# Mutating a minibinder for the chloroplast ATP synthase epsilon subunit

Target, the ATP synthase CF1 epsilon subunit from Mallomonadaceae: MLFFLATPESSIVQTKTTKIRVHLSSGVAEIYEEHQDLMGRIDNDLVEFETNFDNKIETSKYLVQEGVFVVSTKNTISVDLENSETAVYVYAKRVFEISSKAKSSLDIISKEYETKTSLLEREEQRLKEEQATKDNKTSASYELVKSSNLMLLKEDVEFLRKVILVIKELK

Starting minibinder, 67 residues: GVRYTPNPGASHPDAADVNSSGENARRVLEAFRRLLEEMRDAPLPEELRRAMEEVVRRSEEALRRQQ

A model of the two together, with the target as the first chain:
């Protein structure tokens, strides 16, 4: 079973796997090599996969921000599909590898979290002040754009918070 | 194969098995169509978009075979 993990900026993982686990708000999907199609959303949660090379079984784990996954037996990404090999593709806004090296990222991630949290607080205060001074003449499209930008920032802050928690739980 | 383990208290899964039968199969198809529509304007890799479209097509075909 082929596994692909990517963001808009890069291809992160391309490997053969024996098992993939996708954590969803509704439950956990475990994916094995067999003919079965599936897709769905991943909302700031875990993707795990097993590899077996030379009888060495290893598990890799990634925290995924705003992802989509697709399970297909007709994978158009792979050149050789004659054996009907299942492919799993995960595409996400951002990923974070949960590994023994993850602690070296704590300072950088914490700084980004603090910066984005401060920005979020300032933008929330700005919108509160703008509402208090407006005579209901604010454009609906302007308010929609501001609300959408605020939501994106909240999602980033929540993802970074989860990354920090996971890093701090590592030994 | 795909094995799905629901969380305690979950009322609606975020993803569904294409090979589900009956009323669940119809809900699965609608969820897949909605996801594909949500990603219509997203800058997806072309291969991923084609894979999503194929999943929808197969879900539609599977539902017709259950009639």
């Amino acid at each position: 079973m082929l596994f692909f993990l990517a963001t808009p900026e890069s291809s992160i993982v391309q490997t053969k796997t024996t098992k993939i686990r996708v954590h969803l708000s509704s439950g956990v999907a475990e994916i094995y090599e067999e003919h079965q199609d599936l897709m769905g959303r991943i909302d700031n949660d875990l993707v795990e996969f097993e590899t077996n090379f030379d009888n060495k079984i290893e598990t890799s784990k990634y925290l995924v921000q705003e992802g989509v996954f697709v399970v297909s037996t007709k994978n158009t990404i792979s050149v050789d599909l004659e054996n009907s090999e299942t492919a799993v593709y995960v595409y996400a806004k951002r990923v974070f590898e949960i590994s023994s090296k993850a602690k070296s990222s704590l300072d950088i991630i914490s700084k980004e979290y603090e910066t984005k949290t401060s920005l979020l607080e300032r933008e929330e205060q700005r919108l509160k002040e703008e509402q208090a001074t407006k005579d209901n003449k604010t454009s609906a499209s302007y308010e929609l754009v501001k609300s959408s930008n605020l939501m994106l920032l909240k999602e980033d802050v929540e993802f970074l918070r989860k990354v920090i928690l996971v890093i701090k739980e590592l030994k | 194969g795909v094995r799905y383990t629901p969380n305690p208290g979950a009322s609606h899964p975020d993803a569904a098995d294409v090979n589900s039968s009956g009323e669940n199969a119809r809900r699965v198809l609608e969820a897949f169509r909605r996801l594909l529509e949500e990603m219509r304007d997203a800058p997806l890799p072309e291969e991923l978009r084609r894979a999503m479209e194929e999943v929808v097509r197969r879900s539609e075909e599977a539902l017709r075979r259950q009639q």

The site consists mostly of target strands and loops. The binder's first strand pairs with target Val28, Glu30 and Tyr32, and the following loop meets target Ser25 and Ser26. Its helices cover a largely hydrophobic face that includes target Met39, Val68, Val70 and Tyr91.

All structures and binding outcomes here are computed, not measured. Each mutant is made from and compared with the template, the best design so far. Mutations always refer to the binder.

## 1. V55M

Q: Is the V55M mutant predicted to bind better or worse than the template?

A: Neither; about the same. In the binder's second helix, Val55 rests against target Met39, whereas the longer Met55 reaches target Asp37, Val70 and Ser72. The trade appears even, and the template stays.

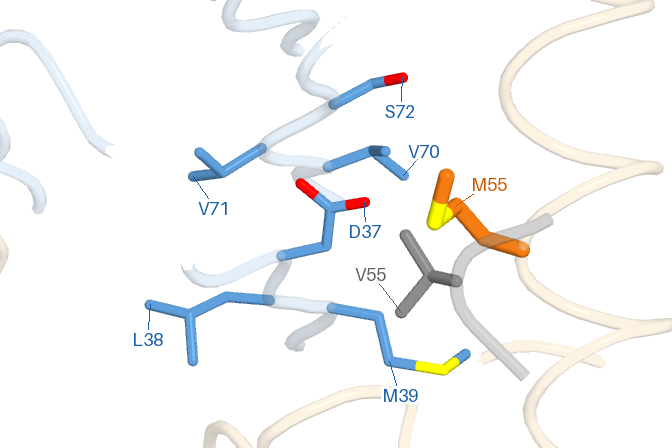
V55M near target Asp37, Met39, Val70 and Ser72, with the old side chain gray, the new one orange and target residues blue. In every panel, a dashed line is a polar contact in that particular model; only those that persist from model to model count as bonds in the text.

## 2. N7G and A16N

Q: In which direction do N7G and A16N shift predicted affinity?

A: Downward, so both are dropped. Binder loop residue Asn7 hydrogen-bonds to the backbone of target Ser25 and Ser26, while Ala16, in the second strand, grazes target Leu38 and Met39. The mutant cannot be placed reliably. Glycine may loosen the loop, but either mutation could be responsible.

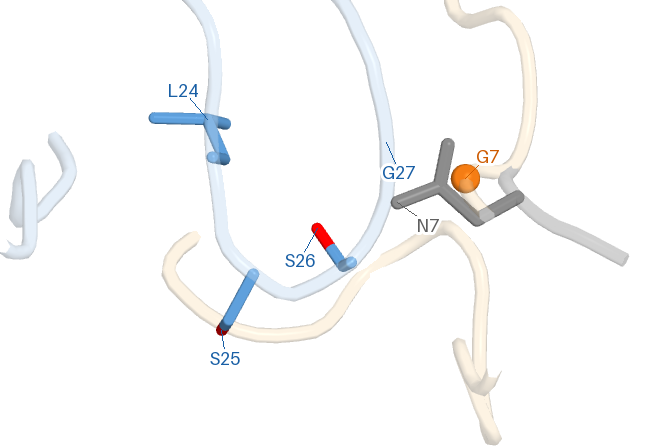
N7G beside target Leu24, Ser25, Ser26 and Gly27.

## 3. A51F

Q: Is A51F expected to help, hurt or be neutral?

A: It hurts predicted binding and is discarded. Ala51, in the binder's second helix, only brushes target Val70. The mutant's position is uncertain, but a plausible explanation is too little room for an aromatic ring.

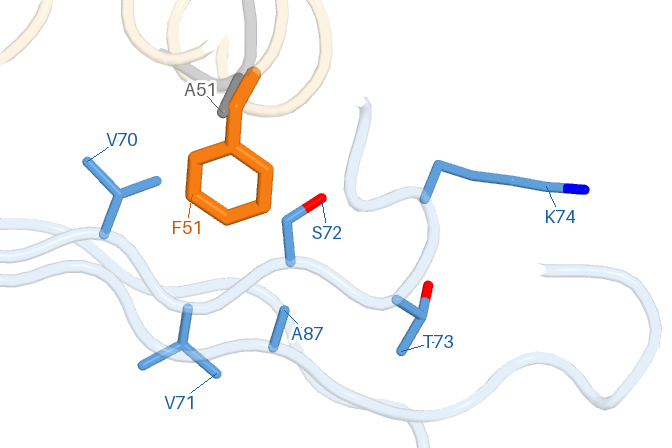
A51F, overlaid on the template's pose, near target Val70, Ser72 and Lys74.

## 4. G1N

Q: Would the G1N mutant be preferred over the template for engaging the target?

A: Yes, it is predicted to bind better and becomes the template. Binder Asn1 keeps the backbone pairing with target Tyr32 and lies against Glu34, replacing glycine's hydrogen bond there. Elsewhere, binder Glu47 gains target Phe4 and binder Met52 gains Val68 and Tyr89, while binder Asp17 eases away from Gln36. The benefit may therefore be indirect.

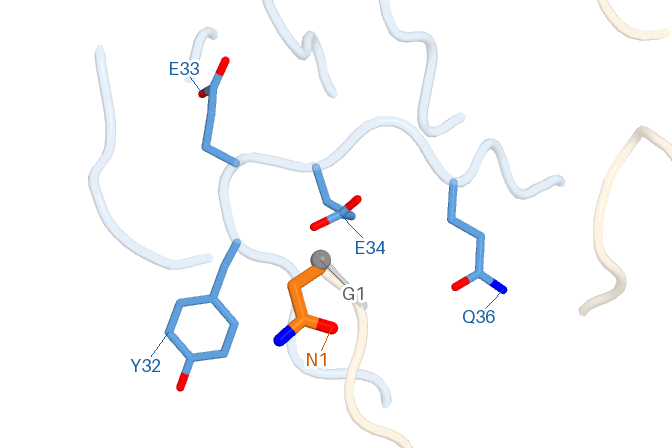
G1N beside target Tyr32, Glu33 and Glu34.

## 5. A10S and D17F

Q: How does modelled binding shift, if at all, with A10S and D17F?

A: It shifts downward; neither is kept. Binder Ser10 touches target Ser26 as alanine does. In the second strand, Phe17 leans on target Gln36 and Leu38, which Asp17 only skims. However, binder Asn1 loses target Glu34, and binder Tyr4 loses its hydrogen bonds to the Ser26 and Gly27 backbone. Those losses may outweigh the new contact.

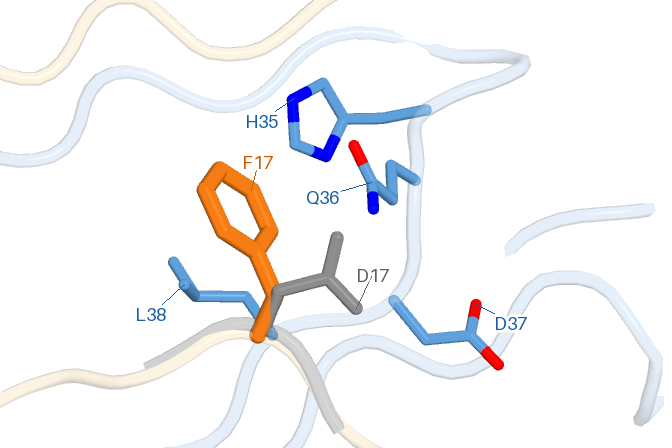
D17F near target Gln36, Asp37 and Leu38.

## 6. D17L and R58F

Q: Is the mutant with D17L and R58F predicted to bind better or worse than the template?

A: Far worse, and it is set aside. Binder Asp17 makes little contact, but Arg58, in the second helix, forms a salt bridge with target Asp37. No dependable complex emerges. Phenylalanine cannot supply that positive charge, a likely cost, though D17L may contribute.

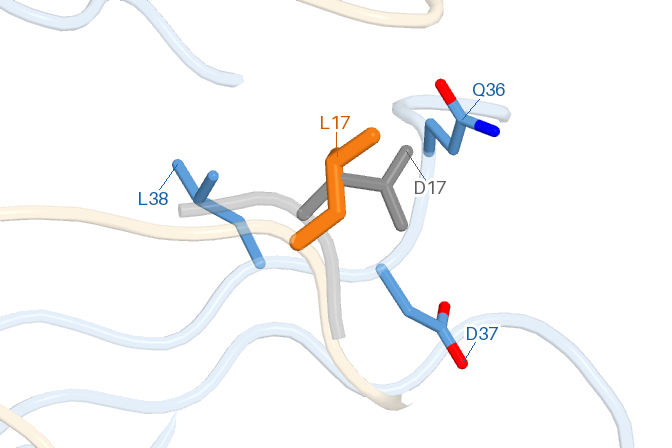
D17L near target Gln36, Asp37 and Leu38.

## 7. D17I and A51W

Q: Which way is affinity expected to move with D17I and A51W?

A: Sharply downward in the prediction, so the template stands. Binder Ala51 now sits against target Tyr89, with Asp17 still at the margin. The mutant's placement is unresolved. Crowding by tryptophan would fit the A51F result, but the isoleucine's share is unknown.

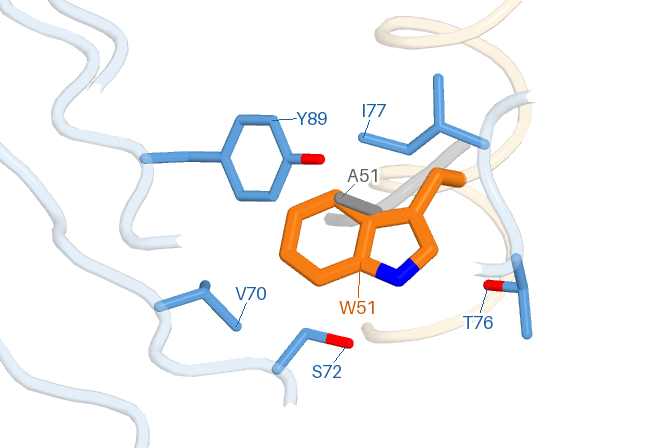
A51W near target Val70, Ser72 and Tyr89.

## 8. A15I and A42G

Q: Do A15I and A42G help, hurt or leave predicted binding alone?

A: They help greatly, and both enter the template. In the binder's second strand, Ala15 touches target Phe69, while Ile15 also reaches Leu24 and Leu38. Gly42 gives up most of alanine's loop contact with target Pro8. Binder Arg3 also gains a salt bridge to target Glu30, and binder Glu38 meets Lys93. Filling the hydrophobic pocket is an attractive explanation, although neither mutation is tested alone.

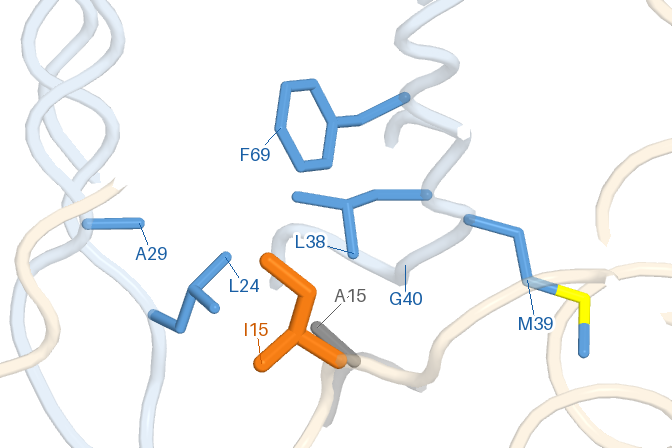
A15I among target Leu24, Leu38 and Phe69.

## 9. L35S and P43S

Q: Would the mutant with L35S and P43S be preferred over the template?

A: Yes, its computed binding is better, and both carry forward. In the binder's first helix, Leu35 lies against target Arg41, Glu66, Gly67 and Val68; Ser35 instead hydrogen-bonds to Arg41. Ser43 forms a backbone hydrogen bond with target Pro8, which Pro43 merely grazes. Unlike proline, serine has a backbone NH to donate. Together these bonds may outweigh the lost packing and the loss of binder Arg3's salt bridge.

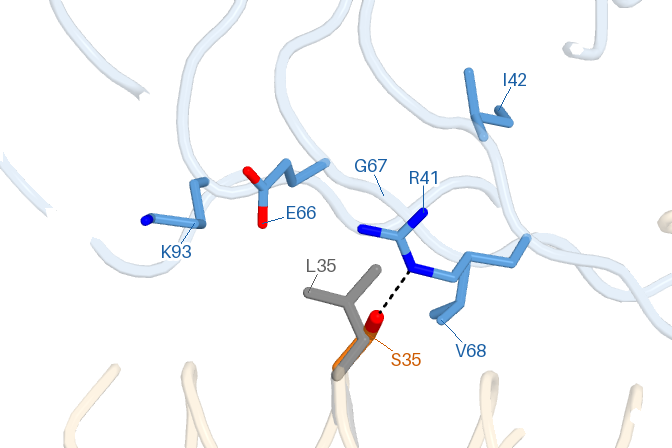
L35S near target Arg41, Glu66 and Val68.

## 10. P6F

Q: Can you tell how predicted binding shifts, if at all, with P6F?

A: It hardly shifts, so Pro6 remains at the end of the binder's first strand. Phe6 makes fuller contact with target Ser26, but binder Tyr4 loses packing and a hydrogen bond there, and binder Asn7 loses its bond to Leu24's backbone. Gains and losses seem to cancel.

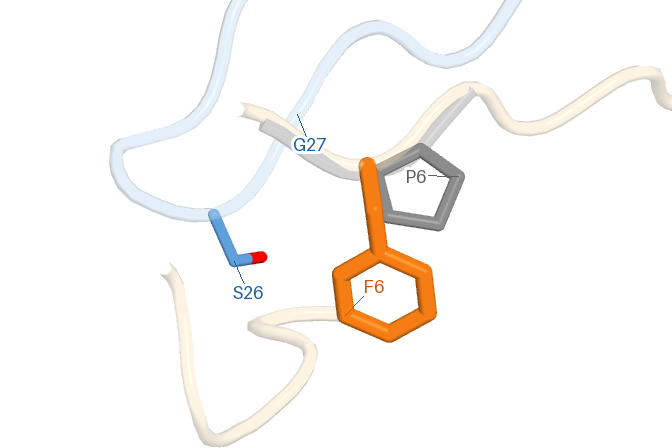
P6F beside target Ser26 and Gly27.

## 11. Y4H and L29M

Q: Should Y4H with L29M be expected to bind better or worse than the template?

A: Far worse in the model; both are dropped. Binder Tyr4 lies along target Ser26 through Ala29 and hydrogen-bonds to Ser26 and Gly27. Leu29, in the first helix, touches target Met39. The mutant has no trustworthy placement. Histidine may be too short to replace tyrosine, though L29M could also matter.

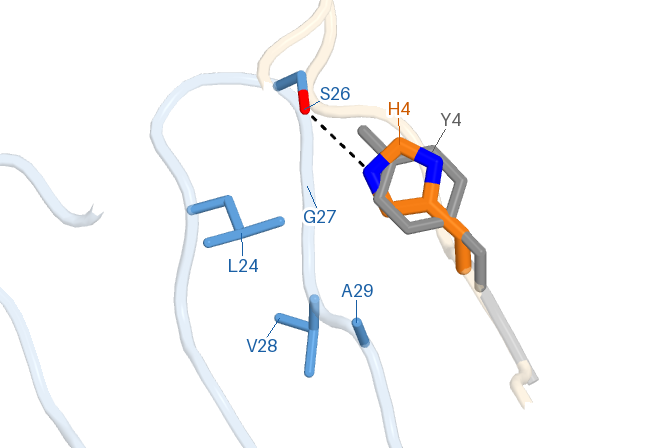
Y4H near target Ser26, Gly27, Val28 and Ala29.

## 12. A16T

Q: In which direction does A16T shift predicted affinity?

A: Neither; it is about unchanged, and Ala16 stays. Both binder residues pair with target Met39 through the backbone. Threonine adds packing against Met39, but binder Leu29 loses its contact there, perhaps offsetting the gain.

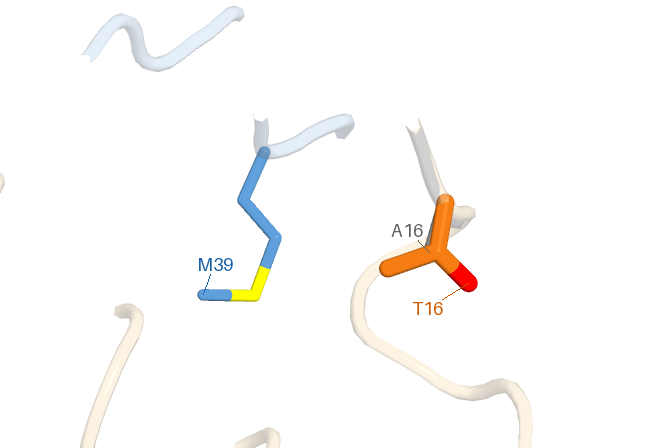
A16T beside target Met39.

## 13. V55M

Q: On the current template, is V55M expected to help, hurt or be neutral?

A: It is predicted to be neutral and is not adopted. Binder Met55 keeps valine's contact with target Val70 and trades Met39 for Asp37 and Ser72. Binder Arg3 regains its salt bridge, while binder Ser59 leaves Met39. Either hydrophobic side chain seems acceptable.

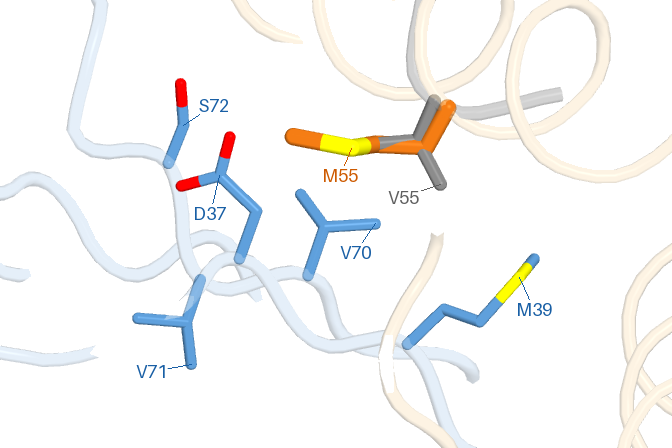
V55M near target Asp37, Met39, Val70 and Ser72.

## 14. L44P

Q: Would the L44P mutant be preferred over the template?

A: Yes, it is modelled to bind better and becomes the template. In the loop between the binder's helices, leucine and proline both rest on target Tyr91, so contacts do not explain the gain. Proline may stiffen the loop in a useful shape.

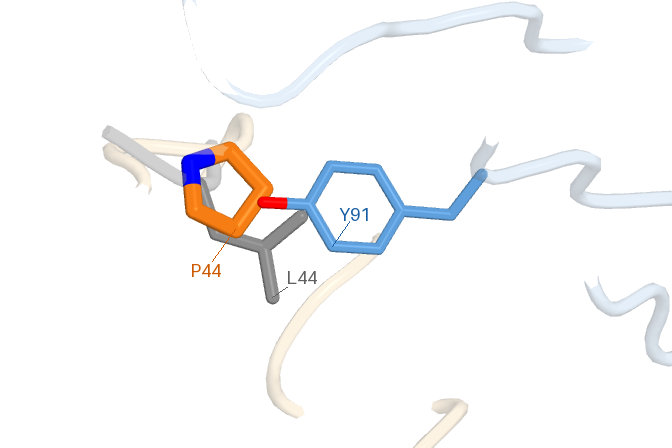
L44P beside target Tyr91.

## 15. Y4S and H12G

Q: How does computed binding shift, if at all, with Y4S and H12G?

A: It shifts far downward; neither is kept. Serine lacks the ring that binder Tyr4 lays along target Ser26 through Ala29, whereas binder loop residue His12 only brushes Ser26. The complex is not reliably modelled. Losing tyrosine is the likelier cause, though glycine could also loosen the loop.

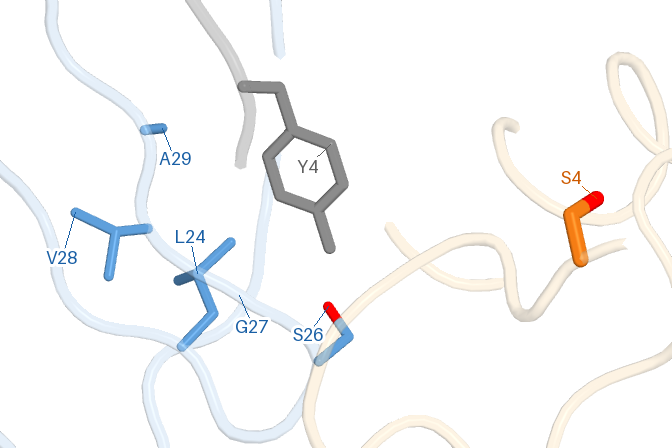
Y4S, overlaid on the template's pose, near target Ser26, Gly27 and Ala29.

## 16. E38S

Q: Is the E38S mutant predicted to bind better or worse than the template?

A: About the same, so Glu38 stays in the binder's first helix. It forms a salt bridge with target Lys93 but also lies near negatively charged target Glu155. Ser38, which scarcely reaches Lys93, removes both attraction and repulsion, and these may balance.

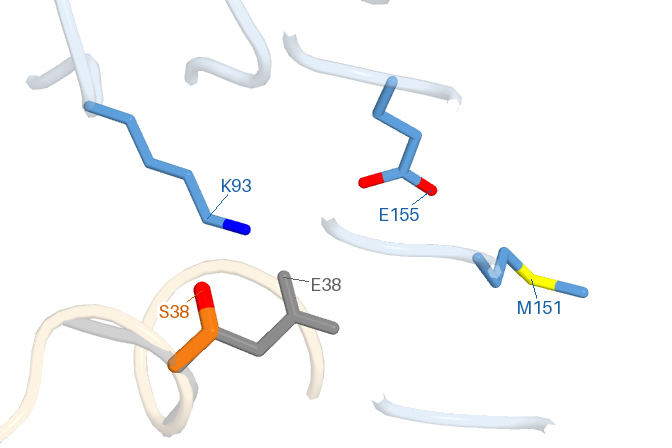
E38S near target Lys93, Met151 and Glu155.

## 17. Y4Q and D17K

Q: Which way do Y4Q and D17K move expected affinity?

A: Steeply downward in the prediction, and both are discarded. Glutamine can hydrogen-bond but lacks the flat surface that binder Tyr4 offers target Ser26 through Ala29. Lys17 reverses a binder charge near target Asp37. The mutant's pose is uncertain, and both positions have changed only in pairs, so the cause remains open.

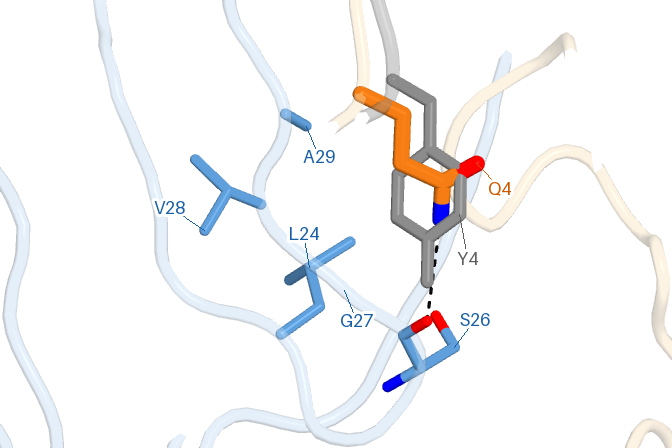
Y4Q near target Ser26, Gly27, Val28 and Ala29.

## 18. N1G and D14E

Q: Are N1G and D14E expected to help, hurt or be neutral?

A: Together they are neutral for predicted binding, and the template stands. Binder Gly1 still pairs with target Tyr32, though binder Val2 loses Ile31. In the binder's loop, Glu14 keeps aspartate's contacts with target Leu24 and Arg41, while a hydrogen bond moves from Ser26's side chain to Ser25's. Since G1N helps earlier, either its benefit depends on context or Glu14 compensates.

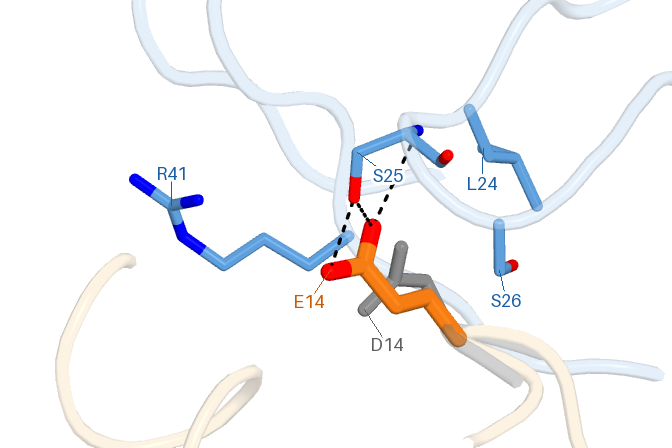
D14E near target Leu24, Ser25, Ser26 and Arg41.

## 19. I15L and F32L

Q: Would the mutant with I15L and F32L be preferred over the template?

A: No; neither is predicted to bind better, so the template stays. Binder Leu15 keeps target Leu24 and Leu38 but loses Phe69. In the first helix, Leu32 keeps target Val68 but loses phenylalanine's contacts with Met39 and Val70. Both remain hydrophobic, which may be enough.

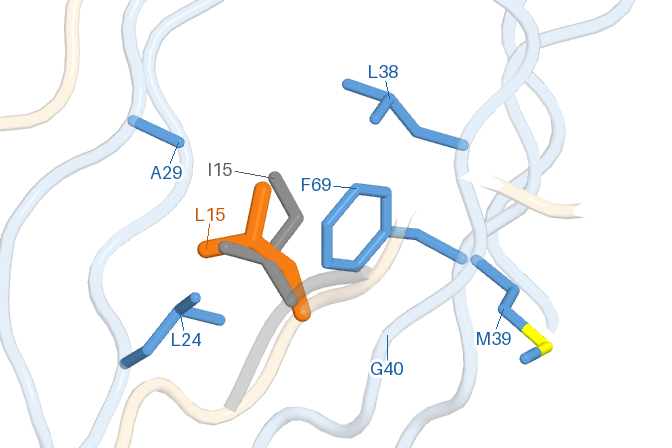
I15L among target Leu24, Leu38 and Phe69.

## What the target wants

The best design is mutant 14, carrying G1N, A15I, L35S, A42G, P43S and L44P. It is predicted to bind far better than the starting design, with a confidently modelled interface.

Final sequence: NVRYTPNPGASHPDIADVNSSGENARRVLEAFRRSLEEMRDGSPPEELRRAMEEVVRRSEEALRRQQ

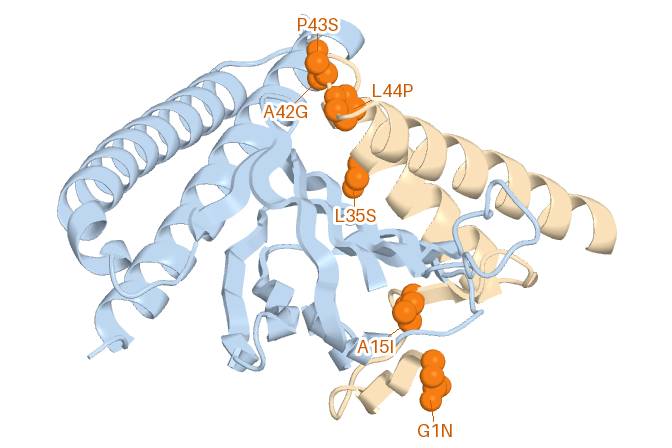
The final complex, with the target pale blue, the binder pale orange and side chains that differ from the start as orange spheres.

The predictions favor a binder whose strands pair with the target's backbone around Val28 to Tyr32 and Asp37 to Arg41. Binder Tyr4, Asn7 and an acidic residue at 14 supply packing and hydrogen bonds around target Ser26. Binder position 15 suits isoleucine or leucine, facing target Leu24 and Leu38.

On the helical side, the predictions favor hydrophobic binder residues at 32, 48, 52 and 55 against target Met39, Val68, Val70, Tyr89 and Tyr91, with small Ala51 among them. They also favor Ser35 and Ser43 together for hydrogen bonding, Pro44 against target Tyr91, and keeping Arg58 opposite target Asp37. The salt bridge from binder Glu38 appears dispensable.

Avoid aromatic bulk at binder position 51. Be wary of replacing binder Tyr4, Asn7, Asp17 or Arg58: every such mutant has poorer predicted binding, although each carries a second mutation.